Target, the plasmid maintenance system killer protein from the Terrabacteria group: MRFKDRDIEAFWLDSSRFIPRRVPPELRRSLFRKLQMLDAAEASGSLNDLRVPPSNRLERLSGDRAGCYSIRVNRQWRLCFLWTKHGIEGVELVDYH

Starting binder, an antibody Fv: VH: EVKLDETGGGLVQPGRPMKLSCVASGFTFSFALMNWVRQSPEKGLEWVAQIDLEVDGGETYYSDSVKGRFTISRDDSKSSVYLQMNNLRVEDMGIYYCTGDISYLDYWGQGTSVTVSS VL: DVVMTQTPLSLPVSLGDQASISCRSSQSLSKYYETPKLRWYLQKPGQSPKVLIYKVSNRASGVPDRFSGSGSGTDFTLKISRVEAEDLGVYFCSQDQYDPTTFGGGTKLEIK

Predicted starting complex, target first:
């Protein structure tokens, strides 16, 4: 899994040491679980696994973002990523507020 | 068959508390974003509160008009969602609906009436 | 808050007529290249709202195909191709794209 956001990559690699400053501490567990779901979907090769739980609200993006998808972390934040034949790329945490 | 049953409404004096309950069936409760929405003649339909899935951290969200006074909670083992309403005001009066949202489709209960009057 | 404005407020029809209800948002519901999170509801007398359409144009289960939704940006429309007696009541739109979720004021579909 490849990242666009360096702070999110650092958090994924060592969540006990690297906490994104823009993410409240109470959201850390949820964000990490959503990243685990991305990692698992990449490993299984199944994008549709991300439809569960339905709160992920898996969305295919259009226009300049063709080939990109998003899943919900909470009401404010989404994870956006590119789904390619080589895996998940360009993982970024986007503020939807 | 999806069913959401709200209870706990009634007459309450301004400044007093009240707790609403909602019991759901016919869908996987642990997969639902749960909300309270109220309806009054003066303001129509208004979203009040939401609680996230427990697997997503169980975060709670409130409209500005109720923030600090109302608390939403859920108990997935009982397929239930609650709204604790403290320091009730006349403007809080209306029909309160429990709603469940799964994959952009939402289900509404029949509502419970809250009357705030001296 | 996003204001949802519905027109008309009252829509008198004869059974079998086509009906068209408009919902306009105070700001574009296009966000990050996603489908707008716009819903349509019907509230029949003495009942709670029931969802008819979600994400602009998707019919909920059991909703007849005479109901169709369309629109983008700030302008959204619900059409009923042939009104039946069971369609009478108050129609609401809502947006769930921006916090907080907001609802239109309603359109009453009633017999002429």
């Amino acid at each position: 899994m490849r990242f666009k956001d360096r702070d999110i990559e650092a958090f994924w690699l060592d969540s006990s040491r690297f906490i994104p400053r823009r993410v409240p501490p109470e959201l850390r567990r949820s964000l990490f679980r959503k990243l685990q779901m991305l990692d698992a979907a990449e490993a299984s090769g199944s994008l549709n696994d991300l439809r569960v739980p339905p709160s992920n609200r898996l969305e295919r993006l259009s226009g300049d973002r063709a080939g990109c998808y998003s899943i919900r972390v909470n009401r404010q934040w989404r994870l956006c990523f590119l789904w390619t034949k080589h895996g998940i790329e360009g993982v970024e945490l986007v503020d939807y507020h | 068959e999806v069913k959401l049953d709200e209870t706990g409404g009634g007459l309450v004096q301004p400044g007093r508390p009240m707790k609403l309950s909602c019991v759901a069936s016919g869908f996987t409760f642990s997969f639902a974003l749960m909300n309270w929405v109220r309806q009054s003649p003066e303001k129509g339909l208004e979203w009040v509160a939401q609680i996230d899935l427990e697997v997503d951290g169980g975060e709670t969200y409130y409209s500005d008009s109720v923030k600090g006074r109302f608390t939403i909670s859920r108990d997935d083992s009982k397929s239930s969602v609650y709204l604790q309403m403290n320091n009730l005001r006349v403007e809080d009066m209306g029909i309160y609906y429990c709603t469940g949202d799964i994959s952009y489709l939402d289900y509404w209960g029949q509502g419970t009436s809250v009357t705030v009057s001296s | 808050d996003v204001v949802m404005t519905q027109t008309p407020l009252s829509l008198p029809v004869s059974l079998g007529d086509q009906a068209s209800i408009s919902c306009r948002s105070s700001q574009s519901l296009s966000k990050y290249y996603e489908t707008p999170k716009l819903r349509w509801y019907l509230q029949k007398p003495g009942q709670s709202p029931k969802v008819l359409i979600y994400k602009v144009s998707n019919r909920a289960s059991g909703v007849p195909d005479r109901f169709s939704g369309s629109g983008s940006g700030t302008d959204f429309t619900l059409k009923i191709s042939r009104v039946e007696a069971e369609d009478l009541g108050v129609y609401f739109c809502s947006q769930d794209q921006y916090d907080p979720t907001t609802f239109g004021g309603g359109t009453k579909l009633e017999i002429k």

The site combined a basic stretch of the target (Arg33, Lys34, Arg57, Arg72, Arg75), a nonpolar patch at Pro53 and Pro54, and a segment from Glu59 to Ser62 near Val94 and Tyr96. At the start, the heavy chain covered the prolines and most of the basic stretch, while the light chain covered that segment and reached Arg75.

Numbering is sequential along each chain and follows no antibody scheme. None of these binders was made or assayed; all structures and binding effects are predictions.

## Variant 1

Heavy-chain p.Leu33Ile came with light-chain p.Tyr33Phe and p.Thr101Ile. The leucine had rested on target Arg72, the tyrosine had lain against target Ser62, Asp64 and Arg65, and the threonine had no steady partner.

The set was predicted to be beneficial and became the baseline, the design on which the next variant was built. The phenylalanine kept the backbone hydrogen bonds to target Ser62 and added Gly63, while both isoleucines only grazed the target. Light-chain Asp96 gained a salt bridge to target Arg75, and light-chain Lys55 lost one to target Glu59. The tyrosine hydroxyl seemed dispensable, but no single replacement could be credited.

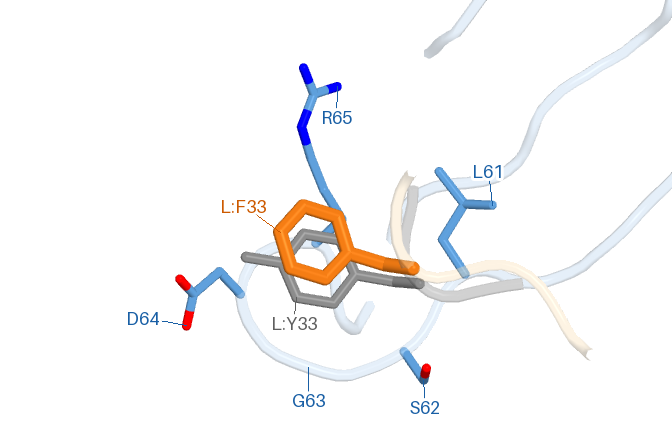
Light-chain p.Tyr33Phe near target Leu61 to Arg65, with the old side chain gray, the new one orange and target residues blue. Throughout, dashed lines are the polar contacts of just the one model drawn; the text counts only contacts that most of the models share.

## Variant 2

Heavy-chain p.Ser103Asp and light-chain p.Gln97Asp replaced residues hydrogen-bonded to the target's Pro54 backbone and Tyr96, respectively.

Predicted to be beneficial, both were carried forward. Neither aspartate kept its predecessor's bond, but the backbones of light-chain Ser30 and Tyr32 gained bonds to target Ser62 as neighboring bonds were lost. Added negative charge may have suited this basic site.

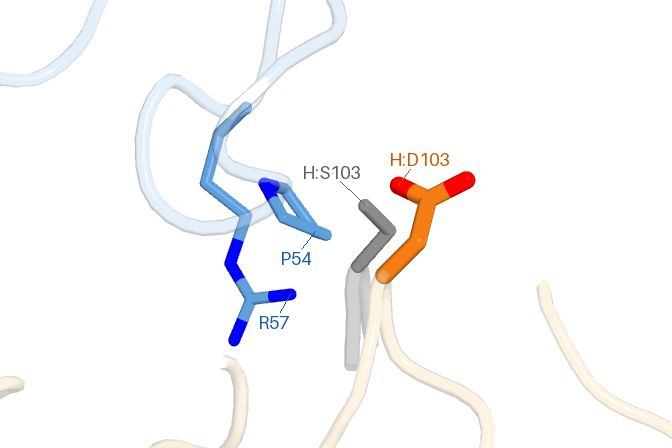
Heavy-chain p.Ser103Asp beside target Pro54 and Arg57.

## Variant 3

The heavy chain received p.Asp52Glu and p.Asp103Tyr. The first aspartate had formed a salt bridge with target Arg72, and the second had brushed target Pro54 and Arg57.

The pair was predicted to be deleterious and was dropped. The glutamate kept the bridge, and the tyrosine reached target Arg51, Arg57 and Leu58, so the contacts did not explain the decline.

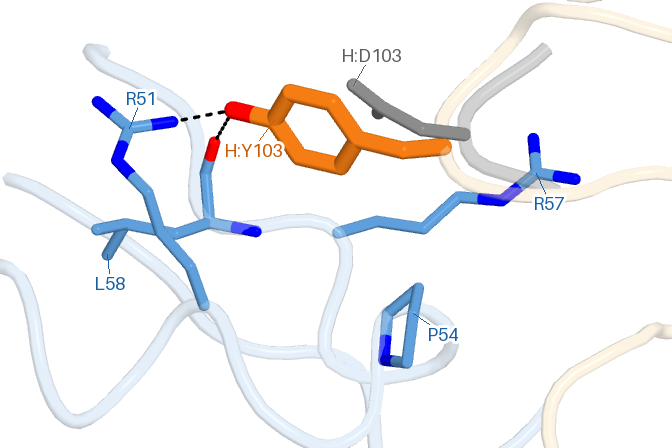
Heavy-chain p.Asp103Tyr with target Arg51, Pro54, Arg57 and Leu58.

## Variant 4

Heavy-chain p.Leu53Glu, p.Asp56Tyr and p.Asp101Phe were combined with light-chain p.Asp96Asn. The leucine had touched target Ser55, and the aspartates had paired with target Lys34, Arg57 and Arg75, respectively.

The predicted effect was strongly deleterious, and the baseline stood. The binder could not be placed reliably on the target. Removing several charge pairs at once was a plausible cause.

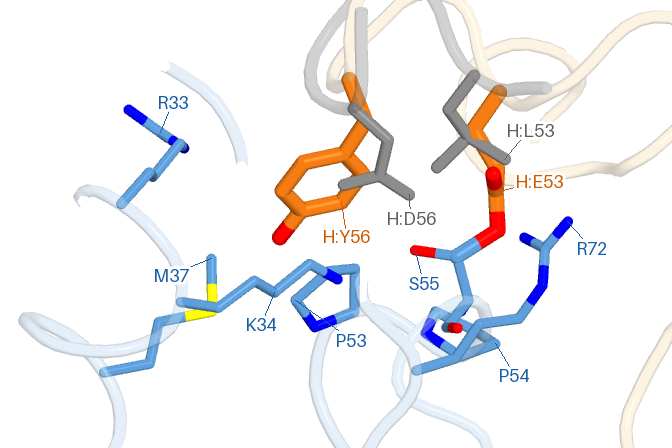
Heavy-chain p.Asp56Tyr and p.Leu53Glu with target residues including Lys34, Ser55 and Arg72.

## Variant 5

Heavy-chain p.Leu53Phe enlarged the residue lying against target Ser55, and light-chain p.Tyr98Phe altered one that skimmed target Arg75.

These were predicted to be deleterious and were not kept. Heavy-chain Phe53 still met target Ser55, while light-chain Phe98 had no steady contact. Heavy-chain Asp56 lost its bond to target Ser55 and gained a bridge to Arg33, so the larger ring may have disturbed its loop.

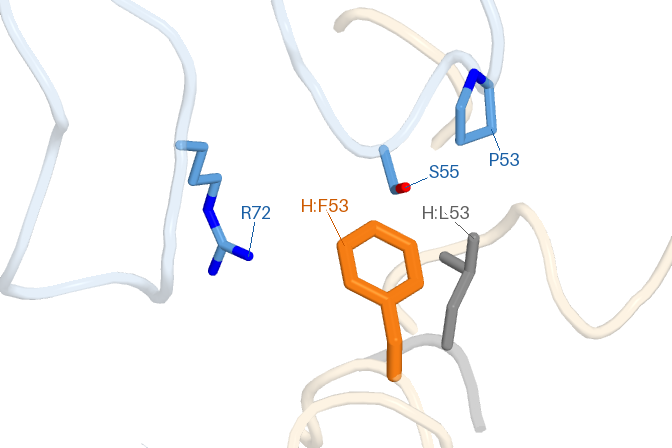
Heavy-chain p.Leu53Phe near target Pro53, Ser55 and Arg72.

## Variant 6

This variant joined heavy-chain p.Glu59Ile and p.Asp101Phe to light-chain p.Glu34Asp. In that order, the old residues had made a hydrogen bond to target Asn74, a salt bridge to target Arg57 and a backbone bond to target Arg60.

It was predicted to be strongly deleterious and was set aside. The isoleucine met target Glu26 and Leu27, and the aspartate preserved the backbone bond. The phenylalanine lay against target Arg57 without balancing its charge, which may have contributed to the loss.

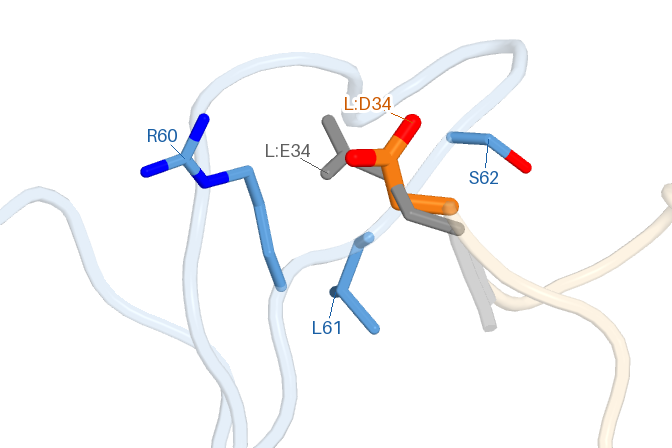
Light-chain p.Glu34Asp alongside target Arg60, Leu61 and Ser62.

## Variant 7

Heavy-chain p.Val55Glu accompanied light-chain p.Tyr32Phe. The valine had only grazed target Arg33, while the tyrosine had rested on target Tyr96 and bonded through its backbone to Ser62.

Together they were predicted to be beneficial, giving a new baseline. The glutamate hydrogen-bonded to target Ser55, and the phenylalanine kept the backbone bonds while settling among target Leu61, Val94 and Tyr96. Heavy-chain Asp56 switched its salt bridge from target Lys34 to Arg72. A less polar ring on a hydrophobic patch and an extra acid near basic residues could each have helped.

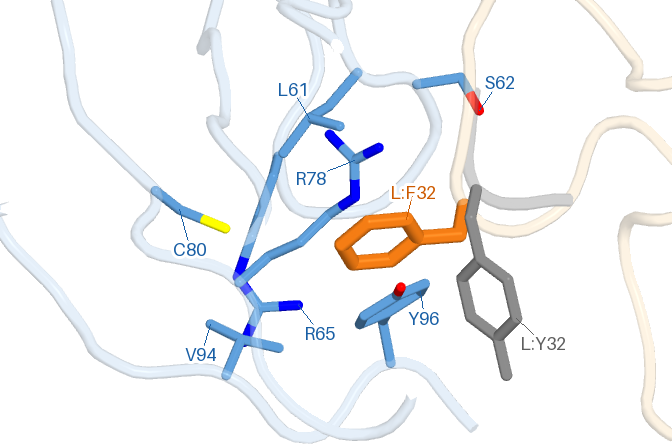
Light-chain p.Tyr32Phe with target residues including Leu61, Ser62, Val94 and Tyr96.

## Variant 8

Heavy-chain p.Ile33Gly removed a side chain resting on target Arg57. Alongside it, light-chain p.Ser30His, p.Glu34Asp and p.Lys55Arg changed residues bonded to target Ser62, Arg60 and Glu59, respectively.

The combination was predicted to be strongly deleterious and was discarded. No dependable binding geometry emerged, leaving the cause uncertain. Glycine may have loosened its loop, and the shorter acid, also present in variant 6, may have suited target Arg60 less well.

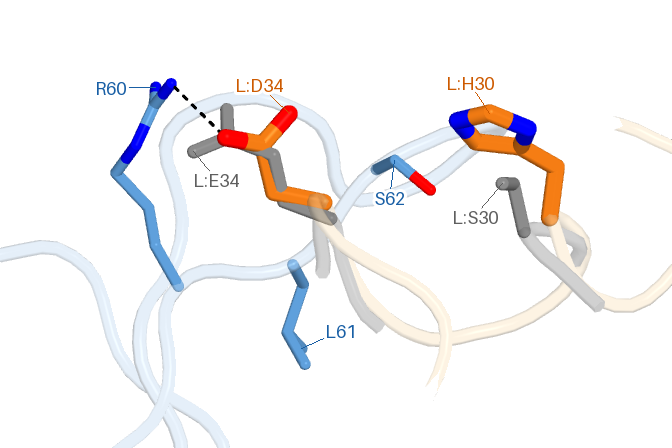
Light-chain p.Glu34Asp and p.Ser30His with target Arg60, Leu61 and Ser62.

## Variant 9

The replacements were heavy-chain p.Glu59Tyr and light-chain p.Phe32Gly and p.Asp99Ser. The glutamate had sat near the like-charged target Glu26, the phenylalanine on the hydrophobic patch at target Leu61, and the aspartate in a salt bridge with target Arg75.

A strongly deleterious effect was predicted, so none was retained. The binder shifted, with the tyrosine against target Glu26, Leu27 and Ser30, the glycine scarcely in contact, and the serine hydrogen-bonded to target Arg75. Losing the ring and the charge pair probably outweighed the new packing.

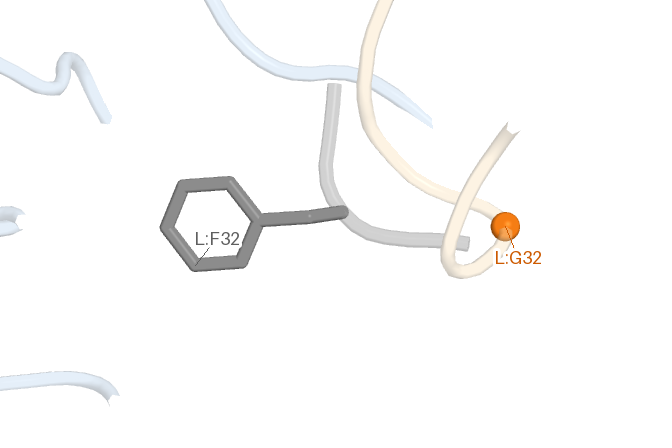
Light-chain p.Phe32Gly, with the old binder overlaid on the new pose and no target residue near enough to draw.

## Variant 10

Heavy-chain p.Glu55Trp and p.Asp103Tyr came with light-chain p.Asp99Gly. These acids had, respectively, hydrogen-bonded to target Ser55, sat near target Glu59 and paired with target Arg75.

The baseline stayed, as this set was predicted to be strongly deleterious. In a shifted pose, the tryptophan covered target Arg33, Met37 and Pro53, the tyrosine covered target Pro54 and Arg57, and the glycine backbone bonded to target Arg75. Aromatic bulk apparently did not make up for the lost negative charge.

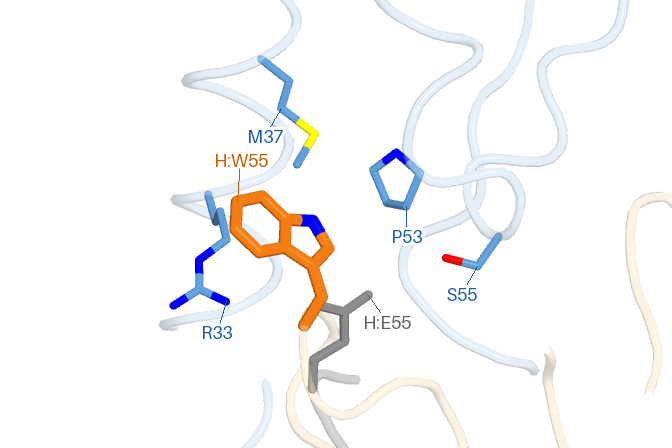
Heavy-chain p.Glu55Trp with target Arg33, Met37, Pro53 and Ser55.

## Variant 11

Heavy-chain p.Asp56Pro replaced a partner of target Ser30, Arg33 and Arg72, while heavy-chain p.Asp103Phe removed the acid near target Glu59.

This pair was predicted to be strongly deleterious and went no further. The proline made only glancing contacts, and the phenylalanine leaned on target Arg57. Any relief of repulsion was probably smaller than the cost of the lost polar bonds or a constrained backbone.

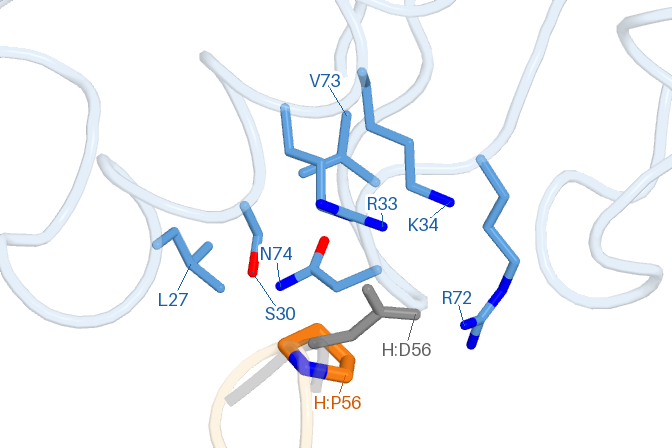
Heavy-chain p.Asp56Pro amid target residues including Ser30, Arg33 and Arg72.

## Variant 12

Heavy-chain p.Phe31Leu, p.Ile33Leu and p.Tyr104Trp were made with light-chain p.Thr35Val. The phenylalanine had covered target Pro53 and Pro54, the isoleucine and tyrosine had touched target Arg57, and the threonine had no steady contact.

The group was predicted to be beneficial and became the baseline. Heavy-chain Leu31 kept target Pro54, the restored heavy-chain Leu33 spanned target Arg57 and Arg72, and the tryptophan lay on target Arg57 while hydrogen-bonding to Glu59. The valine found no steady partner, and light-chain Phe32 gained contact with target Arg78. A better fit around the arginines was a plausible reason, though no replacement was isolated.

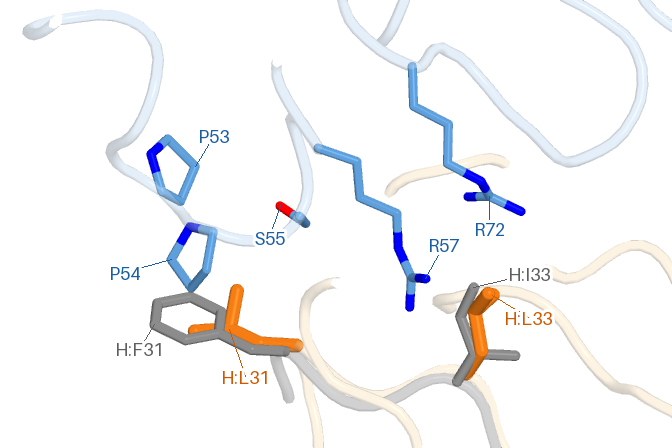
Heavy-chain p.Phe31Leu and p.Ile33Leu with target Pro53, Pro54, Ser55, Arg57 and Arg72.

## Variant 13

Heavy-chain p.Leu31Val, p.Glu59Ala and p.Trp104Arg joined light-chain p.Asp99Tyr. The leucine had touched target Pro54, the tryptophan target Arg57 and Glu59, and the aspartate target Arg75 and His97. The glutamate had no steady partner.

Predicted to be strongly deleterious, the variant was dropped. The valine met target Pro53 and Pro54, but neither alanine nor arginine held a contact. The tyrosine kept the aspartate's neighbors without the salt bridge. Lost tryptophan packing and a more positive binder were both likely costs.

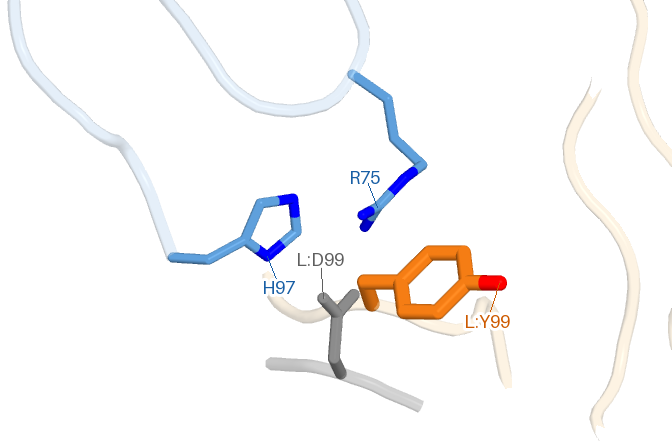
Light-chain p.Asp99Tyr beside target Arg75 and His97.

## Variant 14

Heavy-chain p.Leu33Glu and p.Asp56Leu were combined with light-chain p.Ile101Gln. The leucine had lain against target Arg57 and Arg72, the aspartate had hydrogen-bonded to target Ser30, and the isoleucine had brushed target Arg75.

The result was predicted to be strongly deleterious, leaving the baseline unchanged. The glutamate formed salt bridges with both arginines, the new leucine traded the Ser30 bond for contact with target Val73 and Asn74, and the glutamine had no steady contact. The bridges may not have repaid that lost bond or the cost of taking a charge out of water.

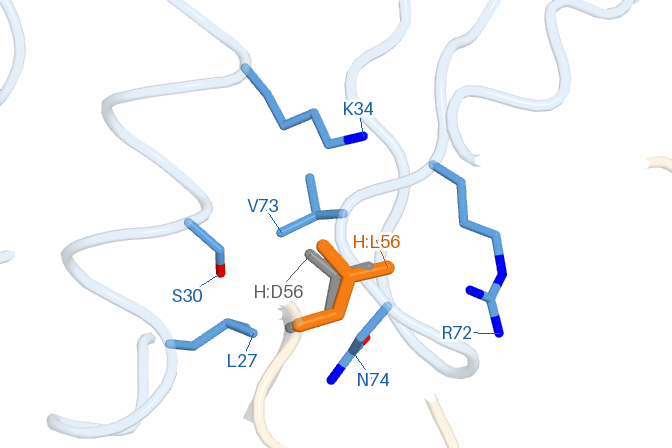
Heavy-chain p.Asp56Leu with target residues including Ser30, Val73 and Asn74.

## Variant 15

Heavy-chain p.Glu55Val and light-chain p.Asp99Glu changed the salt-bridge partners of target Arg33 and Arg75, respectively.

The pair was predicted to be neutral and was not adopted. The valine bonded to target Arg33 through its backbone, the longer acid kept its bridge, and heavy-chain Trp47 gained contact with target Arg75. Unless opposing effects canceled, heavy-chain position 55 did not require a charge.

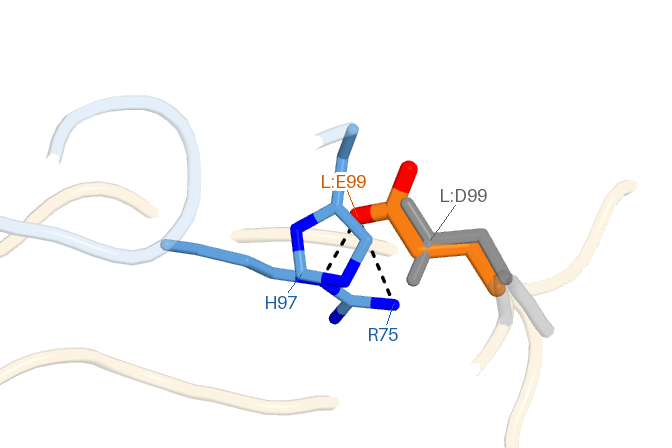
Light-chain p.Asp99Glu beside target Arg75 and His97.

## Variant 16

Heavy-chain p.Asp52Ser and p.Trp104Phe came with light-chain p.Glu34Phe. The aspartate had bonded to target Arg72 and Arg75, the tryptophan had met target Arg57 and Glu59, and the glutamate had held target Arg60 through both backbone and charge.

These were predicted to be strongly deleterious and were discarded. The complex could not be modeled with confidence, possibly because target Arg60 and Arg72 both lost acidic partners.

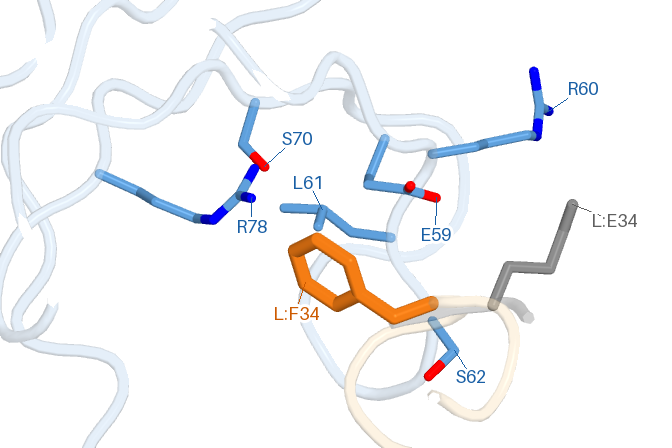
Light-chain p.Glu34Phe, overlaid on the earlier design's pose, with target residues including Glu59, Arg60 and Arg78.

## Variant 17

Heavy-chain p.Asp103Glu lengthened the acid near target Glu59, and light-chain p.Ser30Ile replaced a residue whose backbone bonded to target Ser62.

The predicted effect was neutral, so the baseline remained. The glutamate rested on target Pro54 and Arg57, while the isoleucine only skimmed target Ser62. Light-chain Lys31 and Phe32 gained contacts with target Tyr96 and Cys80, respectively, perhaps offsetting the lost bond.

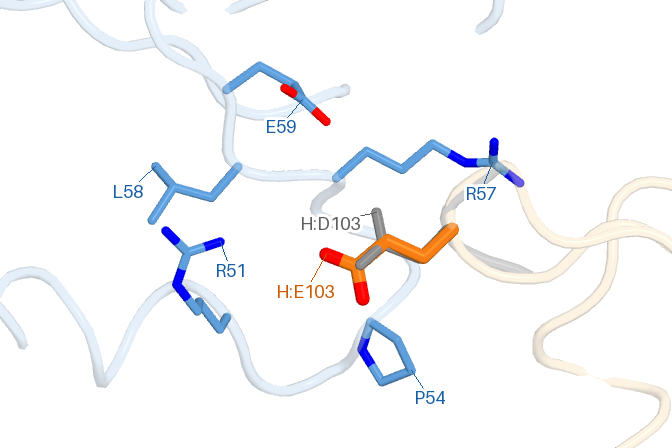
Heavy-chain p.Asp103Glu with target residues including Pro54, Arg57 and Glu59.

## The resulting design

The best design overall was variant 12: VH: EVKLDETGGGLVQPGRPMKLSCVASGFTFSLALMNWVRQSPEKGLEWVAQIDLEEDGGETYYSDSVKGRFTISRDDSKSSVYLQMNNLRVEDMGIYYCTGDIDWLDYWGQGTSVTVSS VL: DVVMTQTPLSLPVSLGDQASISCRSSQSLSKFFEVPKLRWYLQKPGQSPKVLIYKVSNRASGVPDRFSGSGSGTDFTLKISRVEAEDLGVYFCSQDDYDPITFGGGTKLEIK

It was predicted to be far better than the start, with a confidently modeled interface. It carried heavy-chain p.Phe31Leu, p.Val55Glu, p.Ser103Asp and p.Tyr104Trp, and light-chain p.Tyr32Phe, p.Tyr33Phe, p.Thr35Val, p.Gln97Asp and p.Thr101Ile.

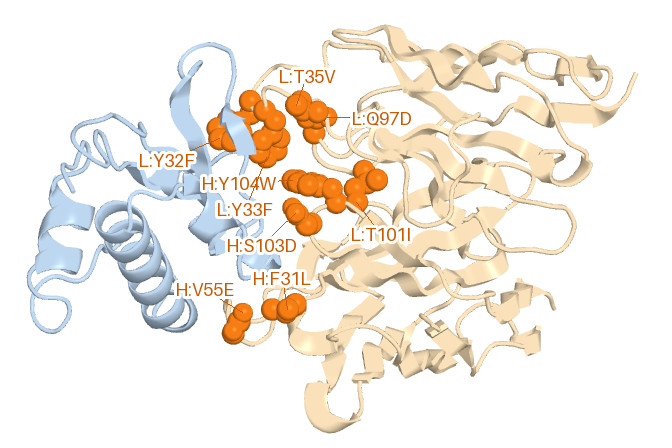
The final complex, with the target pale blue, the binder pale orange and side chains that differ from the start as orange spheres.

## What the predictions favored

Because replacements always came in groups, these preferences are inferences. The predictions favored acids facing the target's arginines: heavy-chain Asp52 at Arg72, heavy-chain Asp101 at Arg57, light-chain Glu34 at Arg60, and aspartate or glutamate at light-chain position 99 for Arg75. They also favored heavy-chain Asp56 by target Ser30 and either acid at heavy-chain position 103.

For packing, they favored phenylalanines at light-chain positions 32 and 33, over target Leu61 and Tyr96 and with backbone bonds to Ser62. Heavy-chain Leu31 and Ile102 covered target Pro54, while heavy-chain Leu33 and Trp104 lay against target Arg57.

They disfavored sets that put glycine at packing positions, aromatic rings at heavy-chain positions 101 or 103, or arginine at heavy-chain position 104. Above all, they argued against trading the key acids for uncharged side chains, even when those made new contacts.